# Mutating a minibinder against a DUF6285 protein

The target is a DUF6285 domain-containing protein from Oxalobacteraceae.

Target sequence: MSDRPDGQDLLRTAREELMKRLLPALPADLRYQALMIANAMAIAARELDAGAAGQLQELAGQRALLQDAESEAPGNPEQLRQSLTSGRKRLGAAIRLGEFDADKPAHQALLRHLASSARDKVAIYNPKLLSSGDAR

Starting binder: MTEEEELEELEEIAEILILALGKKLSPSLGPFFTGNPEEVLEEFLEEIEPVYYFIQRERRLLKEKK

Folding the sequences together gives this model.
Amino acid sequence: MSDRPDGQDLLRTAREELMKRLLPALPADLRYQALMIANAMAIAARELDAGAAGQLQELAGQRALLQDAESEAPGNPEQLRQSLTSGRKRLGAAIRLGEFDADKPAHQALLRHLASSARDKVAIYNPKLLSSGDAR
Amino acid sequence: MTEEEELEELEEIAEILILALGKKLSPSLGPFFTGNPEEVLEEFLEEIEPVYYFIQRERRLLKEKK
């Protein structure tokens, strides 16, 4: 259990103060900037809540699809980011070569991986968009 | 699920991912941003790349079946 208030708690509290107390008092030409700051605070709080879980799930999916499951786990956040970047590029290349076409055995696994990875990112960046997806 | 239904589902996911990425990146593309906008755009493209290539290829293959 992290110490409280943690970074995400502080960000949520700061955002509430900005939105409830400062925003109504700001001149109109500064309100858009305040909303962008509030949005950045909300995203950062959700990133801290999520930690690396979505990134590690994306990496594991990449490795399963690219048959690299025996690769060493990243030792730090920079290695994780580099591994994800490399995996996205390799996956994109394989897609362009037809290795995941509808007649290939991993086609459905790729579709599920892409959908799941995208939804994890949307949940951090703008979770309201996931509620709209239920209408479809 | 038909290939056309799979494509439609992925296109919807791509749309919400693009909108969500735009919301994430908007402070870095706003008028007070002092960093490098080319780097921000490259990071955006990196995050959507496999989804984009899958959709592009499926559209091409569906067109060729006609």

All structures and outcomes here are computed predictions, and none has been checked by experiment.

## Step 1: arginine 57 to lysine

Mutating arginine 57 to lysine, in the binder's second helix, is predicted to impair binding. Arg57 forms a salt bridge with the target's Asp101, lies against Gly98 and hydrogen-bonds to the Arg96 backbone. Lysine keeps only the salt bridge, suggesting that charge alone cannot replace the broad guanidinium group. Arginine stays.

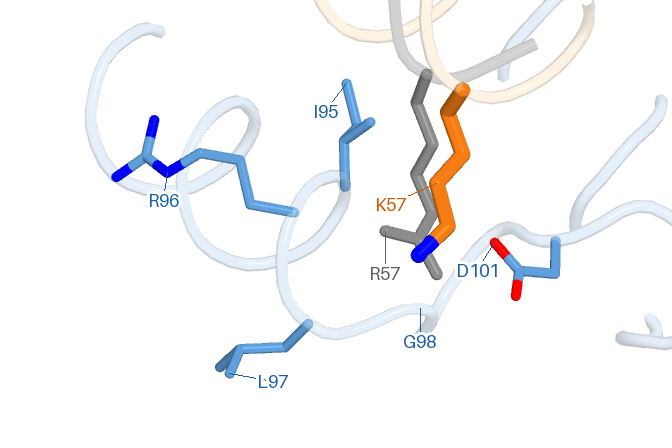
Arginine 57 to lysine near target Arg96, Gly98 and Asp101, with the old side chain gray, the new one orange and target residues blue. Here and below, any dashes link polar atoms that lie close in one sampled model; the text counts only contacts that most of the models share.

## Step 2: arginine 57 to histidine

With arginine 57 changed to histidine, the modelled interaction gets weaker. Histidine hydrogen-bonds to the target's Asp101 but makes no salt bridge and misses Arg96 and Gly98. Binder Glu46 also loses its salt bridge to target Arg88. Arginine is retained, and its combination of reach and charge seems to matter.

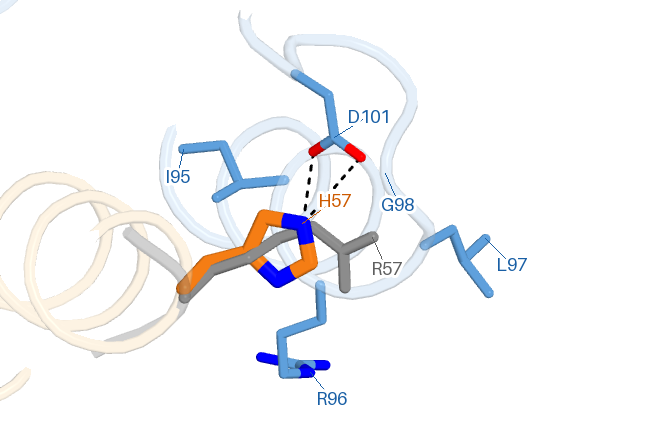
Arginine 57 to histidine, beside target Arg96, Gly98 and Asp101.

## Step 3: proline 50 to glycine

Proline 50 to glycine, in the second helix, is predicted to be strongly deleterious and is discarded. Pro50 rests against the target's Arg88, whereas the mutant cannot be placed reliably on the target. Glycine may both remove contact surface and loosen the helix.

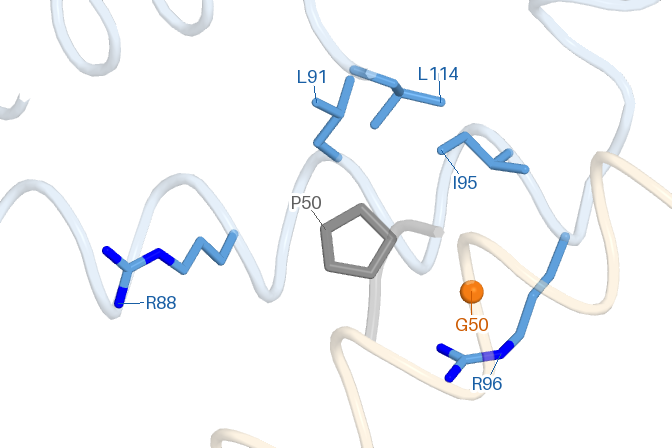
Proline 50 to glycine, with target Arg88, Leu91 and Leu114.

## Step 4: leucine 61 to glutamine

Leucine 61 to glutamine, late in the second helix, is predicted to improve binding. Leucine only grazes the target's Asp101; glutamine settles against Asp101 and Ala102 and hydrogen-bonds to the Ala102 backbone. An amide plausibly suits this polar loop better.

Nearby, binder Tyr53 and Arg57 reach target Ile95, and binder Glu58 bonds to target His107, although some contacts lapse, including Arg57's bond to the Arg96 backbone. This design becomes the baseline.

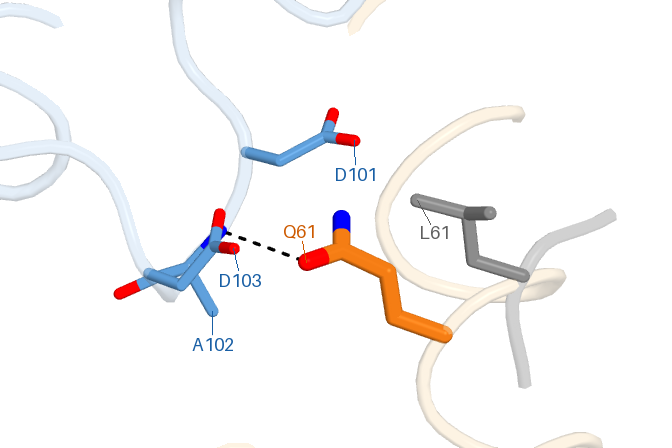
Leucine 61 to glutamine, next to target Asp101, Ala102 and Asp103.

## Step 5: serine 26 to glycine

Serine 26 to glycine, in the first helix, is predicted to be neutral. Either residue merely brushes the target's Met36, so there seems little to lose. Binder Pro31 slips off target Gln33 at no apparent cost. The baseline stands.

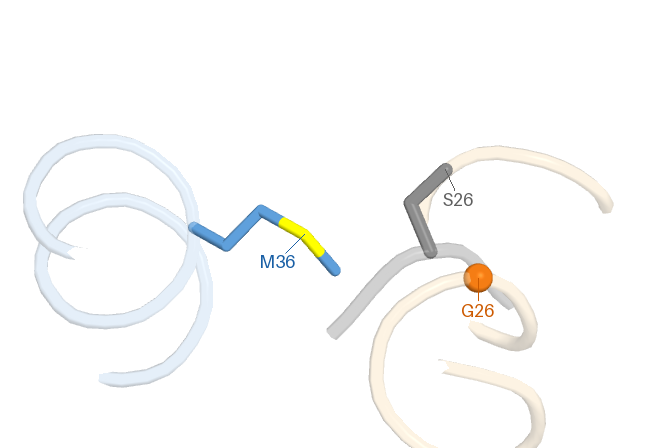
Serine 26 to glycine, near target Met36.

## Step 6: lysine 23 to arginine

Changing lysine 23 to arginine, also in the first helix, is expected to hurt. Lys23 lies against the target's Asn39 and Asn126, with a backbone hydrogen bond to Asn39. Arginine hydrogen-bonds to both asparagines, while binder Pro31 again leaves target Gln33. These contacts do not readily explain the decline, and lysine stays.

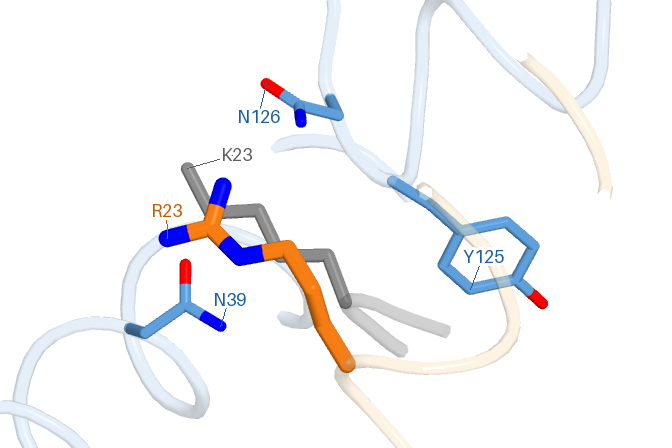
Lysine 23 to arginine, with target Asn39, Tyr125 and Asn126.

## Step 7: lysine 23 to tyrosine

Lysine 23 to tyrosine is predicted to be deleterious. Tyrosine leaves the target's Asn126, spreads over Met36, Asn39, Ala40 and Ile43, and hydrogen-bonds to the backbone of Met36 and Ala40. Meanwhile, binder Pro27, Pro31 and Phe32 lose contacts with the same target helix. The local gain may come at those neighbors' expense, and the mutation is dropped.

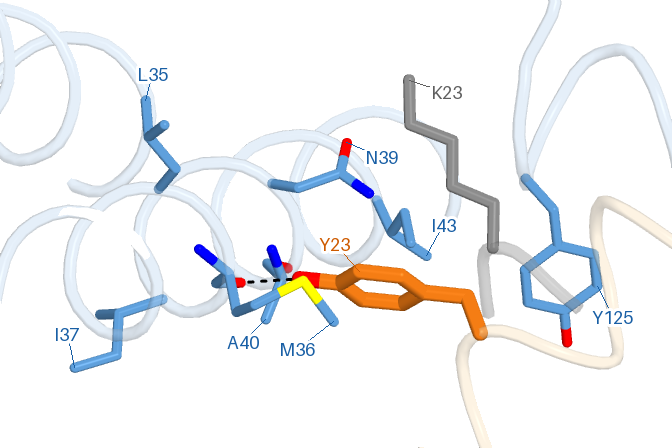
Lysine 23 to tyrosine, beside target Met36, Asn39, Ala40 and Ile43.

## Step 8: alanine 20 to proline, lysine 24 to valine and phenylalanine 32 to glutamine

Together, alanine 20 to proline, lysine 24 to valine and phenylalanine 32 to glutamine are predicted to impair binding severely. In the baseline's first helix, Ala20 touches target Val122 and Tyr125, and Lys24 hydrogen-bonds to Tyr125. The binder's loop residue Phe32 meets target Ile37 and Ala40.

The mutant has no dependable binding mode. Proline could distort the helix, but blame cannot be assigned among simultaneous mutations. None is kept.

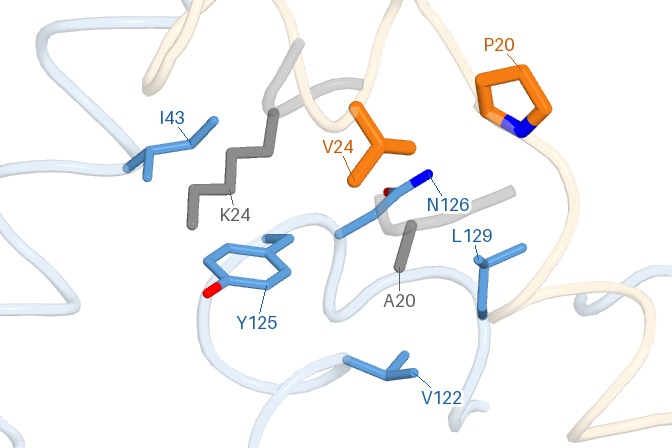
Lysine 24 to valine and alanine 20 to proline, with the variant overlaid on the earlier design's pose near target Val122, Tyr125 and Asn126.

## Step 9: leucine 10 to methionine

Leucine 10 to methionine, in the first helix, is predicted to be beneficial. Leucine contacts the target's Leu111, and methionine extends to Leu114 as well, its longer, flexible chain probably fitting this hydrophobic patch better.

Binder Glu3 gains contact with target Ala102, and binder Glu47 forms a salt bridge with target Arg88. Binder Val51 leaves Leu114, and Lys23 and Pro27 lose interactions with target Asn39 and Ala40. Met10 joins the baseline.

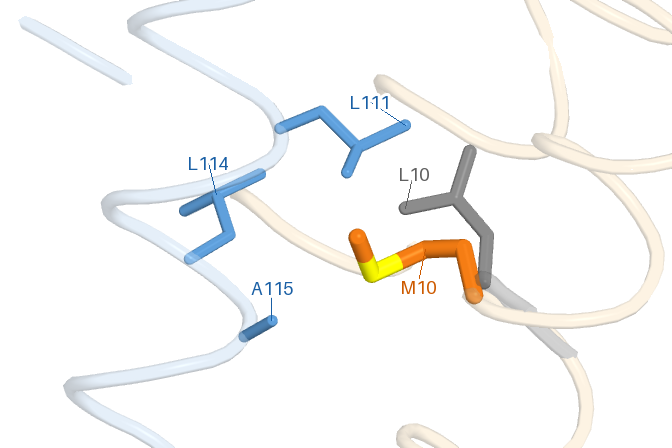
Leucine 10 to methionine, with target Leu111, Leu114 and Ala115.

## Step 10: glutamine 61 to asparagine

Shortening glutamine 61 to asparagine leaves the modelled interaction about the same. The hydrogen bond moves from the target's Ala102 backbone to Asp101, and binder Arg57 trades its contact with target Ile95 for a bond to the Arg96 backbone. Either amide apparently serves this loop, and Gln61 remains.

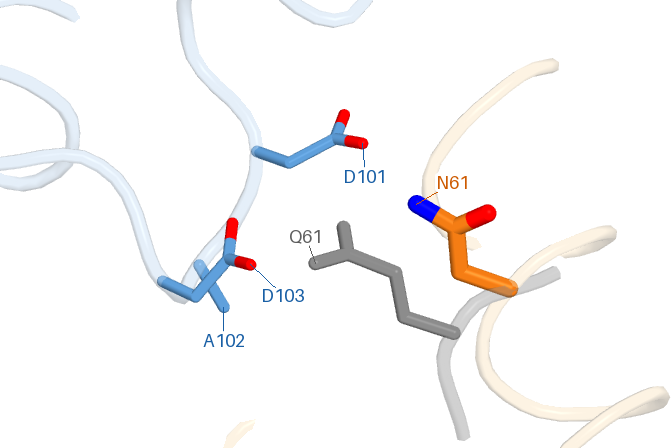
Glutamine 61 to asparagine, near target Asp101 and Ala102.

## Step 11: leucine 21 to proline

Leucine 21 to proline is expected to hurt badly. Leu21 leans on the target's Tyr125 from the first helix, and without it no convincing complex emerges. Proline lacks the backbone hydrogen-bond donor a helix needs, so it may disrupt the helix as well as this contact. Leucine stays.

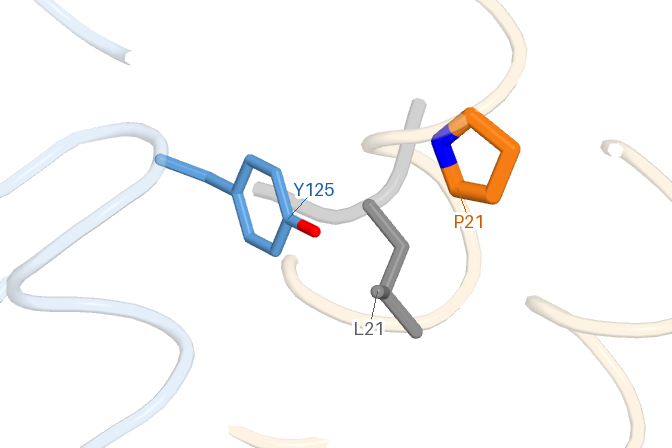
Leucine 21 to proline, beside target Tyr125.

## Step 12: serine 28 to asparagine

Serine 28 to asparagine, at the end of the first helix, is predicted to make little difference. Serine touches and hydrogen-bonds to the target's Tyr32, whereas asparagine only skims Tyr32 and Met36. That bond appears dispensable. The baseline is unchanged.

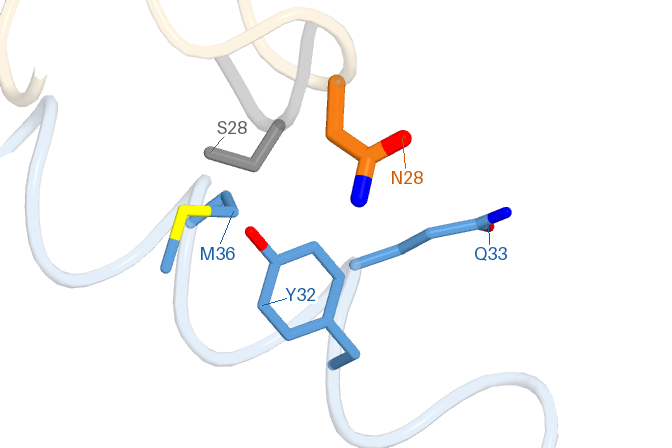
Serine 28 to asparagine, with target Tyr32, Gln33 and Met36.

## Step 13: isoleucine 16 to tyrosine

When isoleucine 16 is mutated to tyrosine, the modelled interaction gets much weaker. From the first helix, Ile16 contacts the target's Val122 and Leu129; tyrosine retains only Leu129. Its large, polar-tipped ring probably fits this aliphatic surface poorly. Although binder Val51 regains target Leu114, the mutation is rejected.

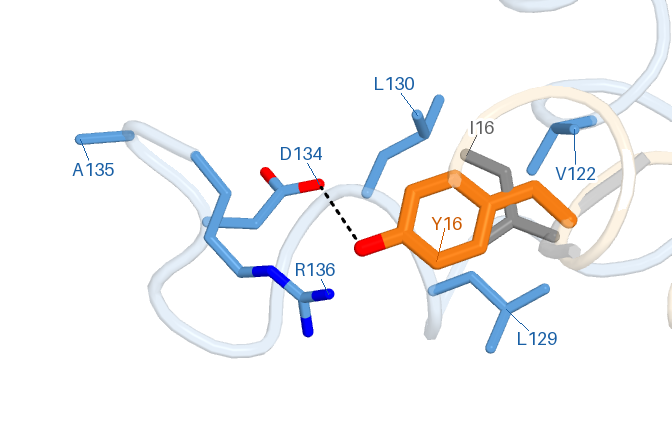
Isoleucine 16 to tyrosine, near target Val122, Leu129 and Leu130.

## Step 14: isoleucine 13 to valine, glutamate 47 to glutamine and glutamine 56 to glutamate

The combination of isoleucine 13 to valine, glutamate 47 to glutamine and glutamine 56 to glutamate is predicted to improve binding. In the first helix, Val13 keeps isoleucine's contact with target Ala115 but loses Arg119. In the second, Gln47 still lies against target Arg88 and Lys121, without the Arg88 salt bridge. Neither residue at position 56 contacts the target consistently.

The contacts do not explain the gain, and no single mutation can be credited. All three enter the baseline.

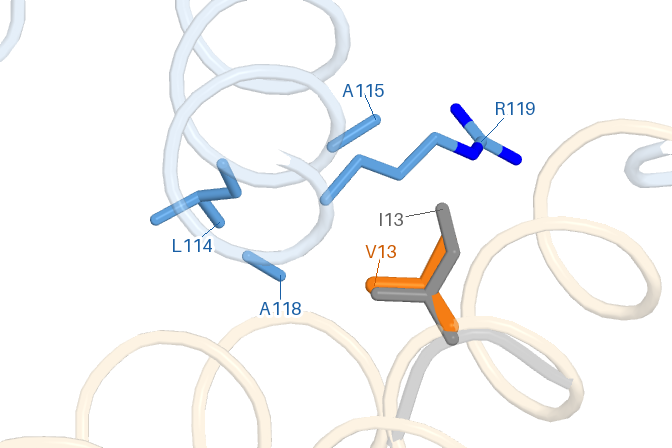
Isoleucine 13 to valine, with target Ala115, Ala118 and Arg119.

## Step 15: lysine 23 to phenylalanine

Lysine 23 to phenylalanine is predicted to be neutral. Lysine engages the target's Asn39 and Asn126 but sits near the like-charged Lys128. Phenylalanine instead lies against Met36 and Ile43, while binder Gln47 gains a hydrogen bond to target Lys121. Hydrophobic contact and relief of repulsion may offset the lost polar interactions. Tyrosine was tried on an earlier baseline, so the rings cannot be compared directly. Lys23 is kept.

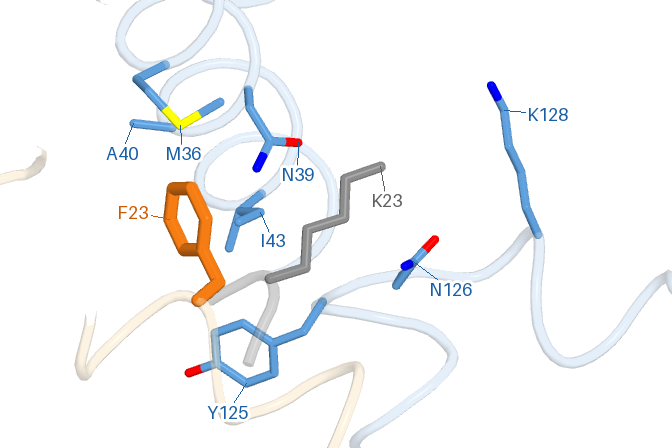
Lysine 23 to phenylalanine, among target Met36, Asn39, Ile43, Asn126 and Lys128.

## Step 16: phenylalanine 32 to leucine

Phenylalanine 32 to leucine, in the binder's loop, is expected neither to help nor to hurt. Phe32 by now has no stable target contact, and leucine just grazes target Gln33, which may be why so little changes. Binder Pro50 replaces Gln47 against target Arg88. The baseline holds.

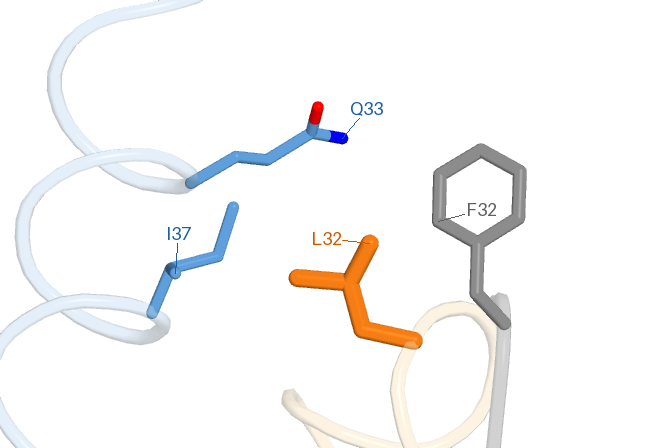
Phenylalanine 32 to leucine, near target Gln33 and Ile37.

## Step 17: proline 31 to valine

With proline 31 changed to valine, the modelled interaction is essentially unchanged. Neither side chain at this loop position steadily engages the target, consistent with that tolerance. Proline stays.

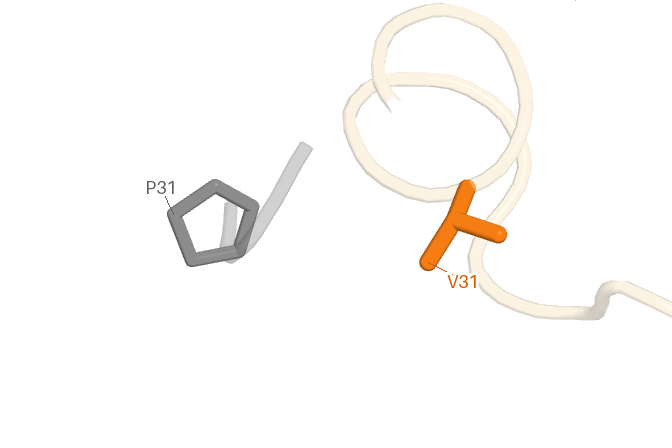
Proline 31 to valine, with the old binder overlaid on the new pose and no target residue close enough to draw.

## The final design

The best design is the baseline from step 14, carrying Met10, Val13, Gln47, Glu56 and Gln61. It is predicted to bind far better than the starting design, with a confidently modelled interface.

Final binder: MTEEEELEEMEEVAEILILALGKKLSPSLGPFFTGNPEEVLEEFLEQIEPVYYFIERERRQLKEKK

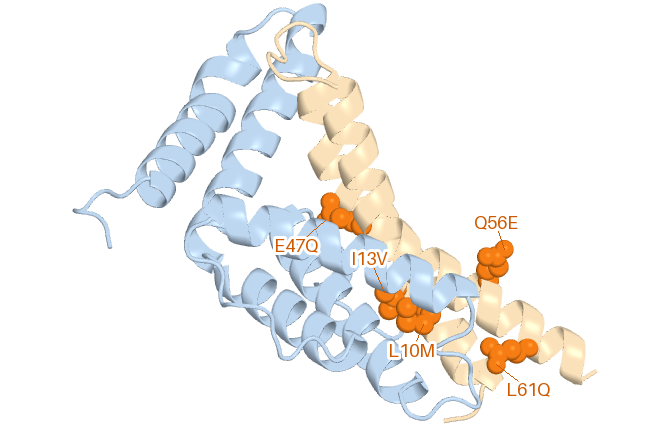
The final complex, with the target pale blue, the binder pale orange and side chains that differ from the start as orange spheres.

## What the target wants from a binder

The predictions favor a hydrophobic stripe along the binder's first helix, formed by Met10, Val13, Ile16, Leu17, Leu19, Ala20 and Leu21, covering the target from Leu111 to Leu129. Flexible methionine is preferred over leucine at position 10, and compact isoleucine over tyrosine at 16. From the second helix, Val51 and Phe54 meet target Leu114, and Tyr53 meets Ile95.

Around this core, the models favor arginine at binder position 57 to pair with target Asp101, and an amide at 61 to hydrogen-bond with the same loop. Binder Glu9 and Glu46 complement target Arg119 and Arg88, while Glu6 bonds to target His107 and Gln108, and Lys24 to Tyr125, though these were not tested individually.

The predictions argue against proline in the first helix around positions 20 and 21, glycine at 50, tyrosine at 16, lysine or histidine at 57, and arginine or tyrosine at 23, where phenylalanine is tolerated. Positions 26, 28, 31 and 32 accept the single mutations tried but show no predicted gain.